The target was DNA-directed RNA polymerase subunit H from Archaea.

Target sequence: MPDKKAPEHELIPEHSIISKKEGEEILSTYKVSRLQIPKIKAKDAALDGMGAKAGDIVKVTRADGSVNYRLVV

Starting antibody Fv, with heavy (HC) and light (LC) chains each numbered sequentially: VH: QVQLQQPGAELVKPGASVKLSCKASGYTSTNYLIHWVKQRPGRGLEWIGRINFEKGIAAYNEKFKSKATLTVDKPSSTAYMALSSLTSADSAVYYCARHENGFPPLFEYWGQGTTLTVSS VL: QAVVTQESALTTSPGETVTLTCRSSTGAITDSHAVNWVQEKPDHLFTGLIGGTSFRIPGVPARFSGSLIGDKAALTITGGQTEDEAIYFCALEIDDRWVFGGGTKLTVL

Computed backbone of the complex, before any changes:
């Protein structure tokens, strides 16, 4: 089976699961509730192999350094 | 009091290039992106692209990749958009807007826009 | 090409509730999207109202709220005021590009 990675920098941004502490800091710092951040499904292809569970917060980082956060559902 | 200052008007000839400025003041953080938006009468708003002010790395709407170049000058807190090979279709109002990195995408603060006129 | 569609014009009266909608040609707008709402007042005065679909930007009057209704995003103005007469744009990030709707002209009579 070929090792099919996402194209290097434009089509699939980097996804990482952040710690509960970091997640709480992000929400608290900016006064944003979990209901106010966009969602991503645990089985989303971008999270494949990461062991993401509902309730995790995923940091999405793009090639230009822009960041956004998503709640795993 | 974040402010984005843009020149009010620019007049250029077809075929020329122009460099539009967007000066940020009223500091809070350097971790932000500057978005650029084109407005023509009756045509709404078109997103041109964004630049990470801290890193100097841009992302573009494919439609504008060959027309626009985004840069920053950190010492002057100024973002620039260069537009090349100008035609009458480039006559528009151009806005910069600030987006704090890491929040749900917010266009909280806008410049007042630069009216670009490409004379025929 | 992704197209974002809004009502071209709506009319309301002071004290009334009005809802503006935002639809994507790519499919339903869901909680996986982040919708922004922006207000344009005369002489190109743009200000942000809502980001992340429902997050009200600090300083924006509480009568403005963002939500999802069916397959669309919505901006609701509860108890509209005469100064709310403006053009309202929604914006949606699709495939790393921001796509603006055509704008809704809200008249308050």
């Amino acid at each position: 089976m070929p090792d099919k990675k996402a194209p290097e920098h434009e089509l699939i941004p980097e996804h990482s699961i952040i710690s509960k502490k970091e997640g709480e800091e992000i929400l608290s710092t900016y006064k944003v509730s979990r209901l106010q951040i966009p969602k991503i499904k645990a089985k989303d292809a971008a999270l494949d192999g990461m062991g993401a569970k509902a309730g995790d917060i995923v940091k999405v980082t793009r090639a230009d350094g822009s960041v956004n956060y998503r709640l795993v559902v | 009091q974040v402010q984005l200052q843009q020149p009010g008007a620019e007049l250029v000839k077809p075929g020329a290039s122009v460099k539009l400025s967007c000066k940020a003041s009223g500091y809070t953080s350097t971790n932000y992106l500057i978005h650029w938006v084109k407005q023509r009468p009756g045509r709404g708003l078109e997103w041109i692209g964004r630049i990470n002010f801290e890193k100097g790395i841009a992302a573009y709407n494919e439609k504008f990749k060959s027309k626009a170049t985004l840069t920053v000058d950190k010492p002057s807190s100024t973002a620039y958009m260069a537009l090349s090979s100008l035609t009458s279709a480039d006559s528009a109002v151009y806005y910069c807007a600030r987006h704090e990195n890491g929040f749900p995408p917010l266009f909280e603060y806008w410049g007042q826009g630069t009216t670009l006129t490409v004379s025929s | 090409q992704a197209v974002v569609t809004q009502e071209s014009a709506l009319t309301t009266s002071p004290g009334e509730t009005v809802t503006l909608t935002c639809r994507s040609s790519t499919g339903a707008i869901t909680d996986s999207h982040a919708v922004n709402w922006v207000q344009e007042k005369p002489d190109h005065l743009f200000t942000g109202l809502i980001g992340g679909t429902s997050f009200r930007i600090p300083g924006v009057p509480a009568r403005f709220s963002g939500s999802l209704i069916g397959d669309k995003a919505a901006l609701t103005i509860t108890g509209g005021q005469t100064e709310d007469e403006a053009i309202y744009f929604c914006a949606l990030e699709i495939d790393d590009r921001w796509v603006f709707g055509g704008g809704t002209k809200l008249t308050v009579l």

All structures, and all judgments of whether a swap strengthened, weakened or preserved binding, were computed rather than measured.

## Variant 1

The HC E108->A variant was predicted to bind about as well as the starting design. Neither glutamate nor alanine at this CDR-H3 position made a steady contact with the target, which probably explains why removing the charge mattered little. The starting design remained the current lead.

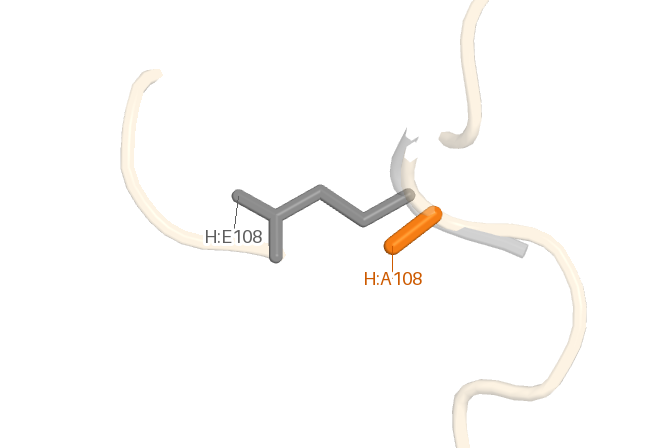
HC E108->A, with no target residue near enough to draw; close-ups show the old side chain in gray, the new one in orange and target residues in blue. Throughout, dashed lines are the polar contacts of just the one model drawn; the text counts only contacts that most of the models share.

## Variant 2

With HC H99->N/HC P105->V/LC A34->N, predicted affinity climbed. Neither CDR-H3 position, HC 99 or HC 105, contacted the target steadily before or after, and LC N34 in CDR-L1 only grazed target P38, as the alanine had. The contacts did not explain the gain. All three swaps were carried forward in the current lead.

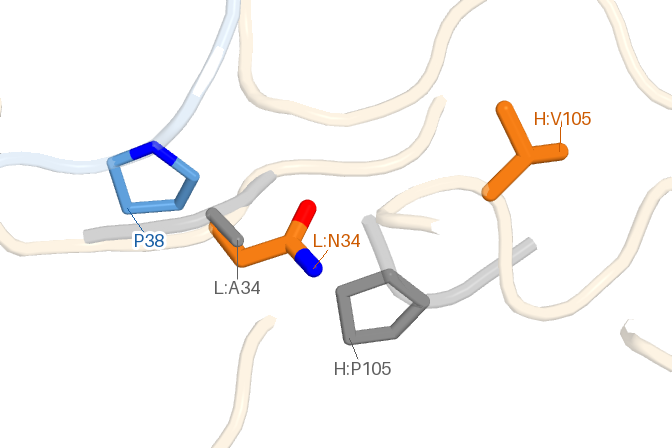
LC A34->N and HC P105->V, with target P38.

## Variant 3

The HC N101->T/LC F55->N/LC D96->E variant was modelled as binding far less tightly than the current lead. In CDR-H3, HC T101 kept the hydrogen bonds to target Y30 and V67 but lost the one to the G65 backbone, along with packing against S66 and V67. In CDR-L2, LC N55 gained hydrogen bonds to target Q36 but gave up the ring's contact with V32.

In CDR-L3, LC E96 lost the salt bridge to target R62 despite keeping its charge, and elsewhere HC R50 lost its hydrogen bond to target S66. The cost could not be assigned to one swap, and none was kept.

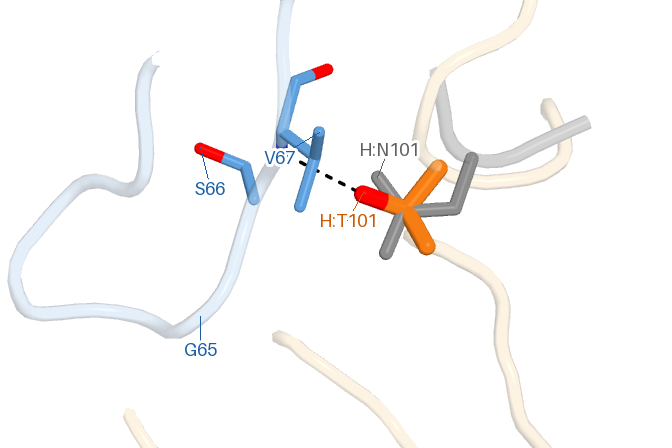
HC N101->T, with target G65, S66 and V67.

## Variant 4

HC P104->F was computed to be favorable for binding. The CDR-H3 proline had only brushed target Q36 and P38, whereas phenylalanine lay against V32, Q36, I37 and P38. Neighboring HC F103 gained contact with target V32, while HC N101 stopped packing against V67.

Because the swap was made alone, the gain belonged to it. The large ring probably covered a mostly nonpolar patch that proline was too small to bury. This variant became the current lead.

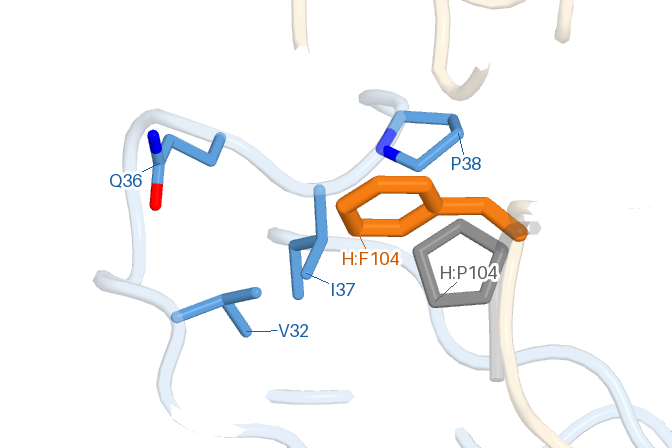
HC P104->F, with target V32, Q36, I37 and P38.

## Variant 5

In predicted binding, HC F53->H/HC E108->A/LC D96->R was an improvement over the current lead. LC R96 exchanged the salt bridge with target R62 for hydrogen bonds to the backbone of target E10 and L11, and LC S32 gained one to the backbone of target K39. Neither HC position had a steady contact before or after.

Arginine's long side chain can donate hydrogen bonds to distant carbonyls, which may have offset placing a positive charge near target R62, although its contribution was not isolated. All three swaps entered the current lead.

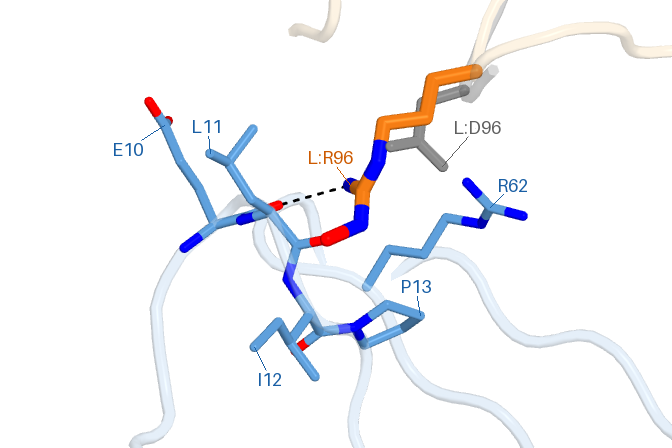
LC D96->R, with target E10 through P13 and R62.

## Variant 6

Modelling HC A58->W/HC F104->D/LC E93->N suggested much poorer binding. The pose shifted, and HC D104 left the nonpolar patch, forming salt bridges with target R62 and R70 instead. LC N93 lost the glutamate's salt bridge to R62, and HC W58 made no steady contact where alanine had grazed target D64. The new charge pairs apparently could not make up for what was lost, and the current lead stood.

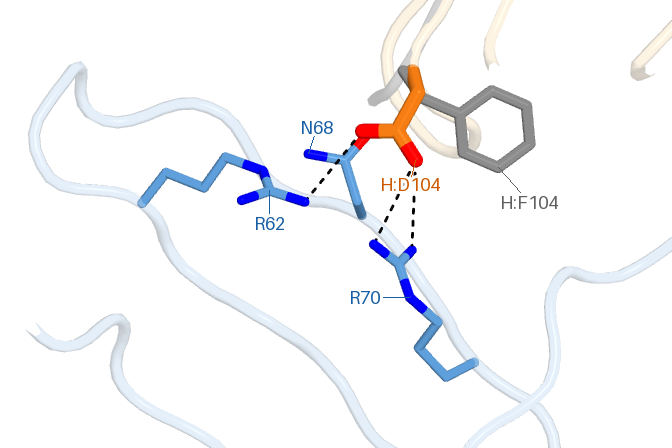
HC F104->D, with target R62, N68 and R70 and the old binder superimposed on the new pose.

## Variant 7

Against the current lead, HC K55->N/HC G102->R/LC S32->G was predicted to bind far more weakly. HC G102 had formed a main-chain hydrogen bond with the backbone of target V67. Arginine instead bonded to the target Y30 backbone and rested against V32, while adjacent HC N101 lost its contacts with target Y30, G65 and S66. Glycine, having no side chain, may have let CDR-H3 approach the target strand closely.

HC N55 also loosened the contact with target G65, and LC G32 lost the hydrogen bond to target K39. The swaps were discarded.

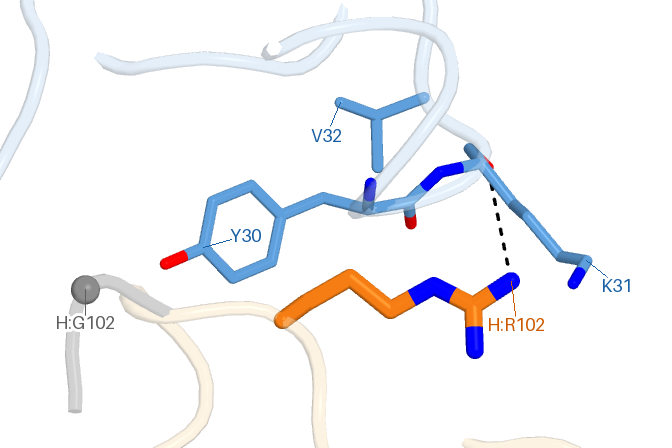
HC G102->R, with target Y30, K31 and V32 and the old binder superimposed on the new pose.

## Variant 8

With HC N101->D/HC F104->R/LC R96->Y, predicted affinity fell sharply. The replaced residues had supplied hydrogen bonds to the target strand at G65 and V67, packing across the patch from V32 to P38, and bonds to E10 and L11. The variant could not be placed reliably on the target, so its own contacts offered no explanation. The current lead was retained.

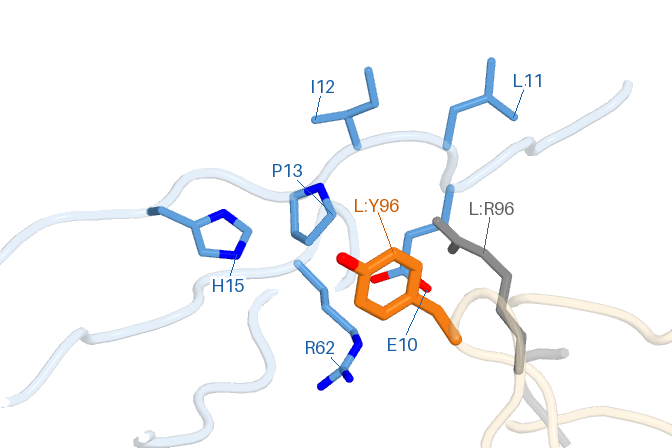
LC R96->Y, with target E10 through P13, H15 and R62.

## Variant 9

The HC N52->S/HC N101->F/LC R96->N variant was expected to bind far less tightly than the current lead. HC S52 preserved the CDR-H2 hydrogen bond to the target D64 backbone. HC F101, however, lost all the asparagine's hydrogen bonds and only skimmed target Y30, while LC N96 scarcely reached target R62.

The pose shifted, and HC G102 lost its bond to target V67. A bulky ring with no hydrogen-bond donor probably suited this stretch of backbone poorly. No swap was carried forward.

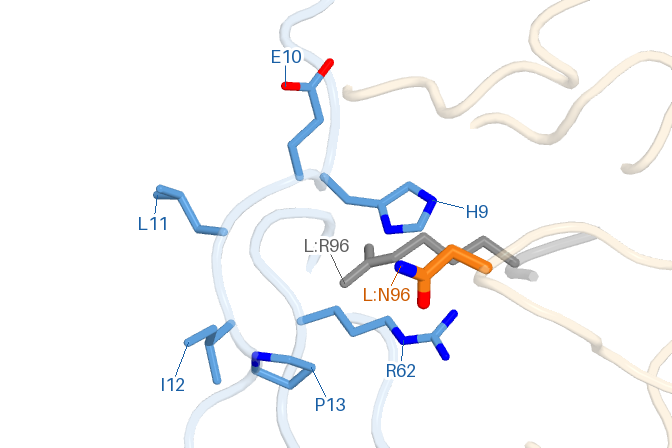
LC R96->N, with target H9 through P13 and R62.

## Variant 10

LC N34->L/LC F55->T/LC R96->K was computed to be unfavorable. LC L34 packed against target P38 as asparagine had, but the small LC T55 made only slight contact with target V32 and Q36. LC K96 lay against target E10 without arginine's hydrogen bonds. HC F104 also lost contact with target Q36, and LC S32 its bond to K39. Thinner coverage of the patch was a plausible contributor, and the current lead was unchanged.

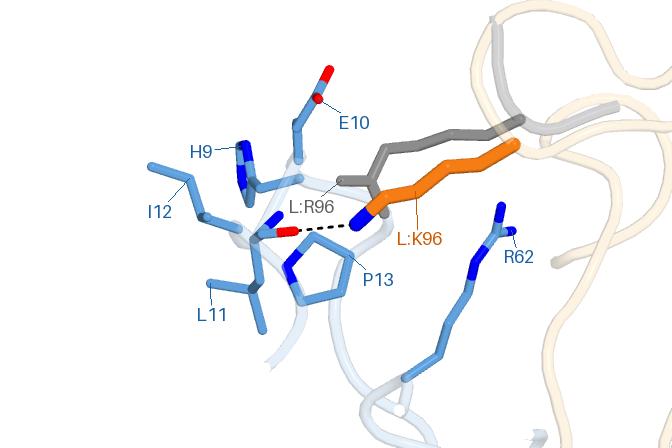
LC R96->K, with target H9 through P13 and R62.

## Variant 11

In predicted binding, HC F103->Y/LC F55->L/LC R96->L was a step backward. HC Y103 kept target Y30 but lost V32, and LC L55 kept target V32 but lost Q36. HC F104 also lost Q36, while gaining target Y69. LC L96, whose side chain cannot form hydrogen bonds, packed against target R62 instead of bonding to E10 and L11. Even modest changes thus seemed to disturb the fit around the patch, and the variant was dropped.

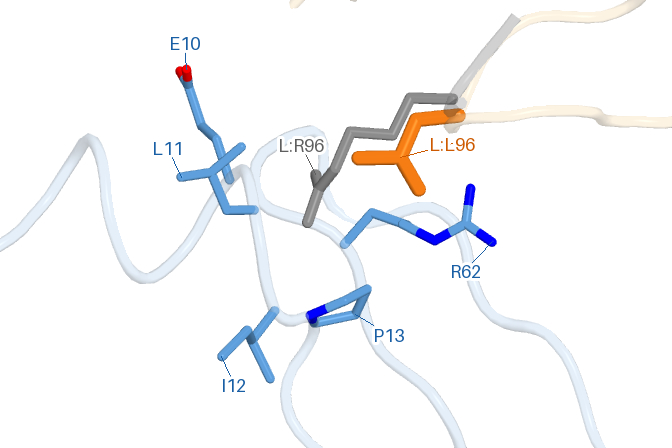
LC R96->L, with target E10 through P13 and R62.

## Variant 12

Modelling HC F104->Y/LC D31->S/LC R96->Q suggested much poorer binding. HC Y104 held target I37 and P38 but lost V32 and Q36, and LC F55 lost Q36 too. LC S31 retained the aspartate's contacts with target K39, although LC S32 lost its bond there. LC Q96 bonded to target E10 but not L11. Tyrosine's hydroxyl may have drawn the ring off part of the patch, but the swaps were not tested separately. None was kept.

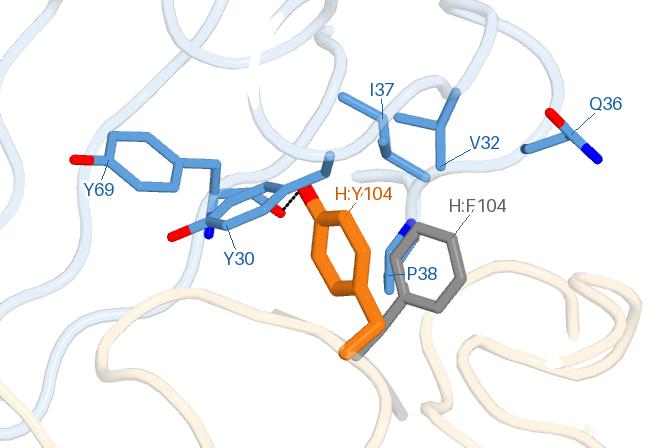
HC F104->Y, with target Y30, V32, Q36, I37, P38 and Y69.

## Variant 13

Against the current lead, HC F103->S/LC N34->Q/LC R96->D was predicted to bind more weakly. HC S103 still met target Y30 but no longer V32, and HC F104 traded target Q36 for I26, Y30 and Y69. This suggested that the ring of HC F103 had helped position its neighbor. LC Q34 stayed against target P38, and LC D96 regained the salt bridge to target R62 in place of the bonds to E10 and L11. The current lead stood.

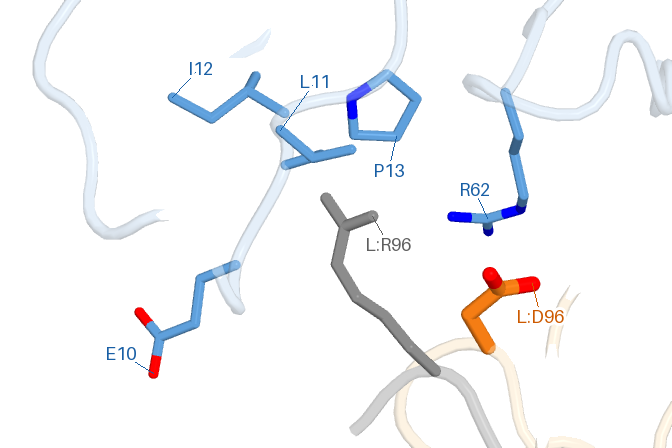
LC R96->D, with target E10 through P13 and R62.

## Variant 14

With HC R50->H/LC S32->I/LC R96->K, predicted affinity was roughly preserved. HC H50 replaced the salt bridge to target D64 with a hydrogen bond and lost the bond to S66, but also removed a like charge near target R62. LC I32 packed against target K39 instead of bonding to it, and LC K96 only grazed target L11, P13 and R62.

Reduced repulsion and new packing may have balanced the lost bonds, or those bonds may have contributed little. The swaps were not adopted.

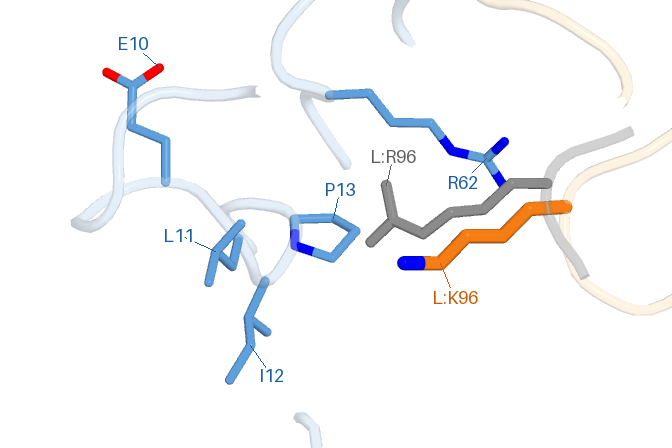
LC R96->K, with target E10 through P13 and R62.

## Variant 15

The HC F103->Y/HC F104->Y/LC R96->M variant was modelled as binding less tightly than the current lead. Both tyrosines lost target V32, and HC Y104 also lost Q36, while packing against target Y69 and bonding to its backbone. LC M96 rested against target P13 and R62 without hydrogen bonds. The new contacts apparently did not repay the losses, and the variant was set aside.

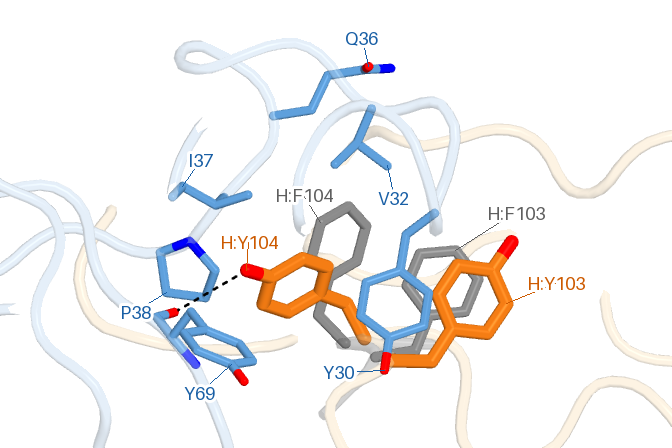
HC F103->Y/HC F104->Y, with target Y30, V32, Q36, I37, P38 and Y69.

## Resulting design and target preferences

Variant 5 was the best design overall, with a confidently modelled interface and far better predicted binding than the start. It carried HC F53->H/H99->N/P104->F/P105->V/E108->A and LC A34->N/D96->R.

Final sequence: VH: QVQLQQPGAELVKPGASVKLSCKASGYTSTNYLIHWVKQRPGRGLEWIGRINHEKGIAAYNEKFKSKATLTVDKPSSTAYMALSSLTSADSAVYYCARNENGFFVLFAYWGQGTTLTVSS VL: QAVVTQESALTTSPGETVTLTCRSSTGAITDSHNVNWVQEKPDHLFTGLIGGTSFRIPGVPARFSGSLIGDKAALTITGGQTEDEAIYFCALEIDRRWVFGGGTKLTVL

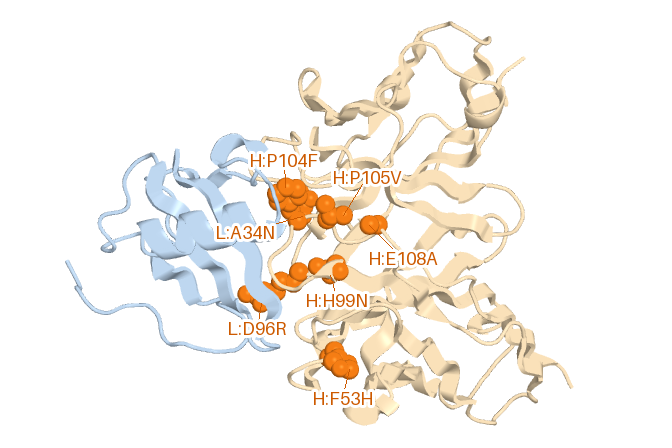
The whole final complex, with the target in pale blue, the binder in pale orange and side chains that differ from the start as orange spheres.

The predictions favored phenylalanines at HC 103, HC 104 and LC 55, together covering target Y30, V32 and Q36 through P38. The evidence was clearest for HC F104, which was introduced alone. Beside these rings, they favored asparagine at HC 101 and glycine at HC 102 for close hydrogen bonding to the target backbone at G65 and V67.

Around this core, LC D31 and LC S32 met target K39, CDR-H2 surrounded target D64, and acidic LC E93 paired with target R62. Arginine was the only residue at LC 96 seen to bond to both target E10 and L11, although replacing it together with HC R50 and LC S32 had little predicted cost.

The predictions disfavored variants that replaced the three phenylalanines with smaller or charged residues, or even tyrosine, and those that altered HC N101 or HC G102. Those swaps always came with others, so their individual costs remained uncertain, but the pattern favored keeping the aromatic cover and the backbone hydrogen bonds intact.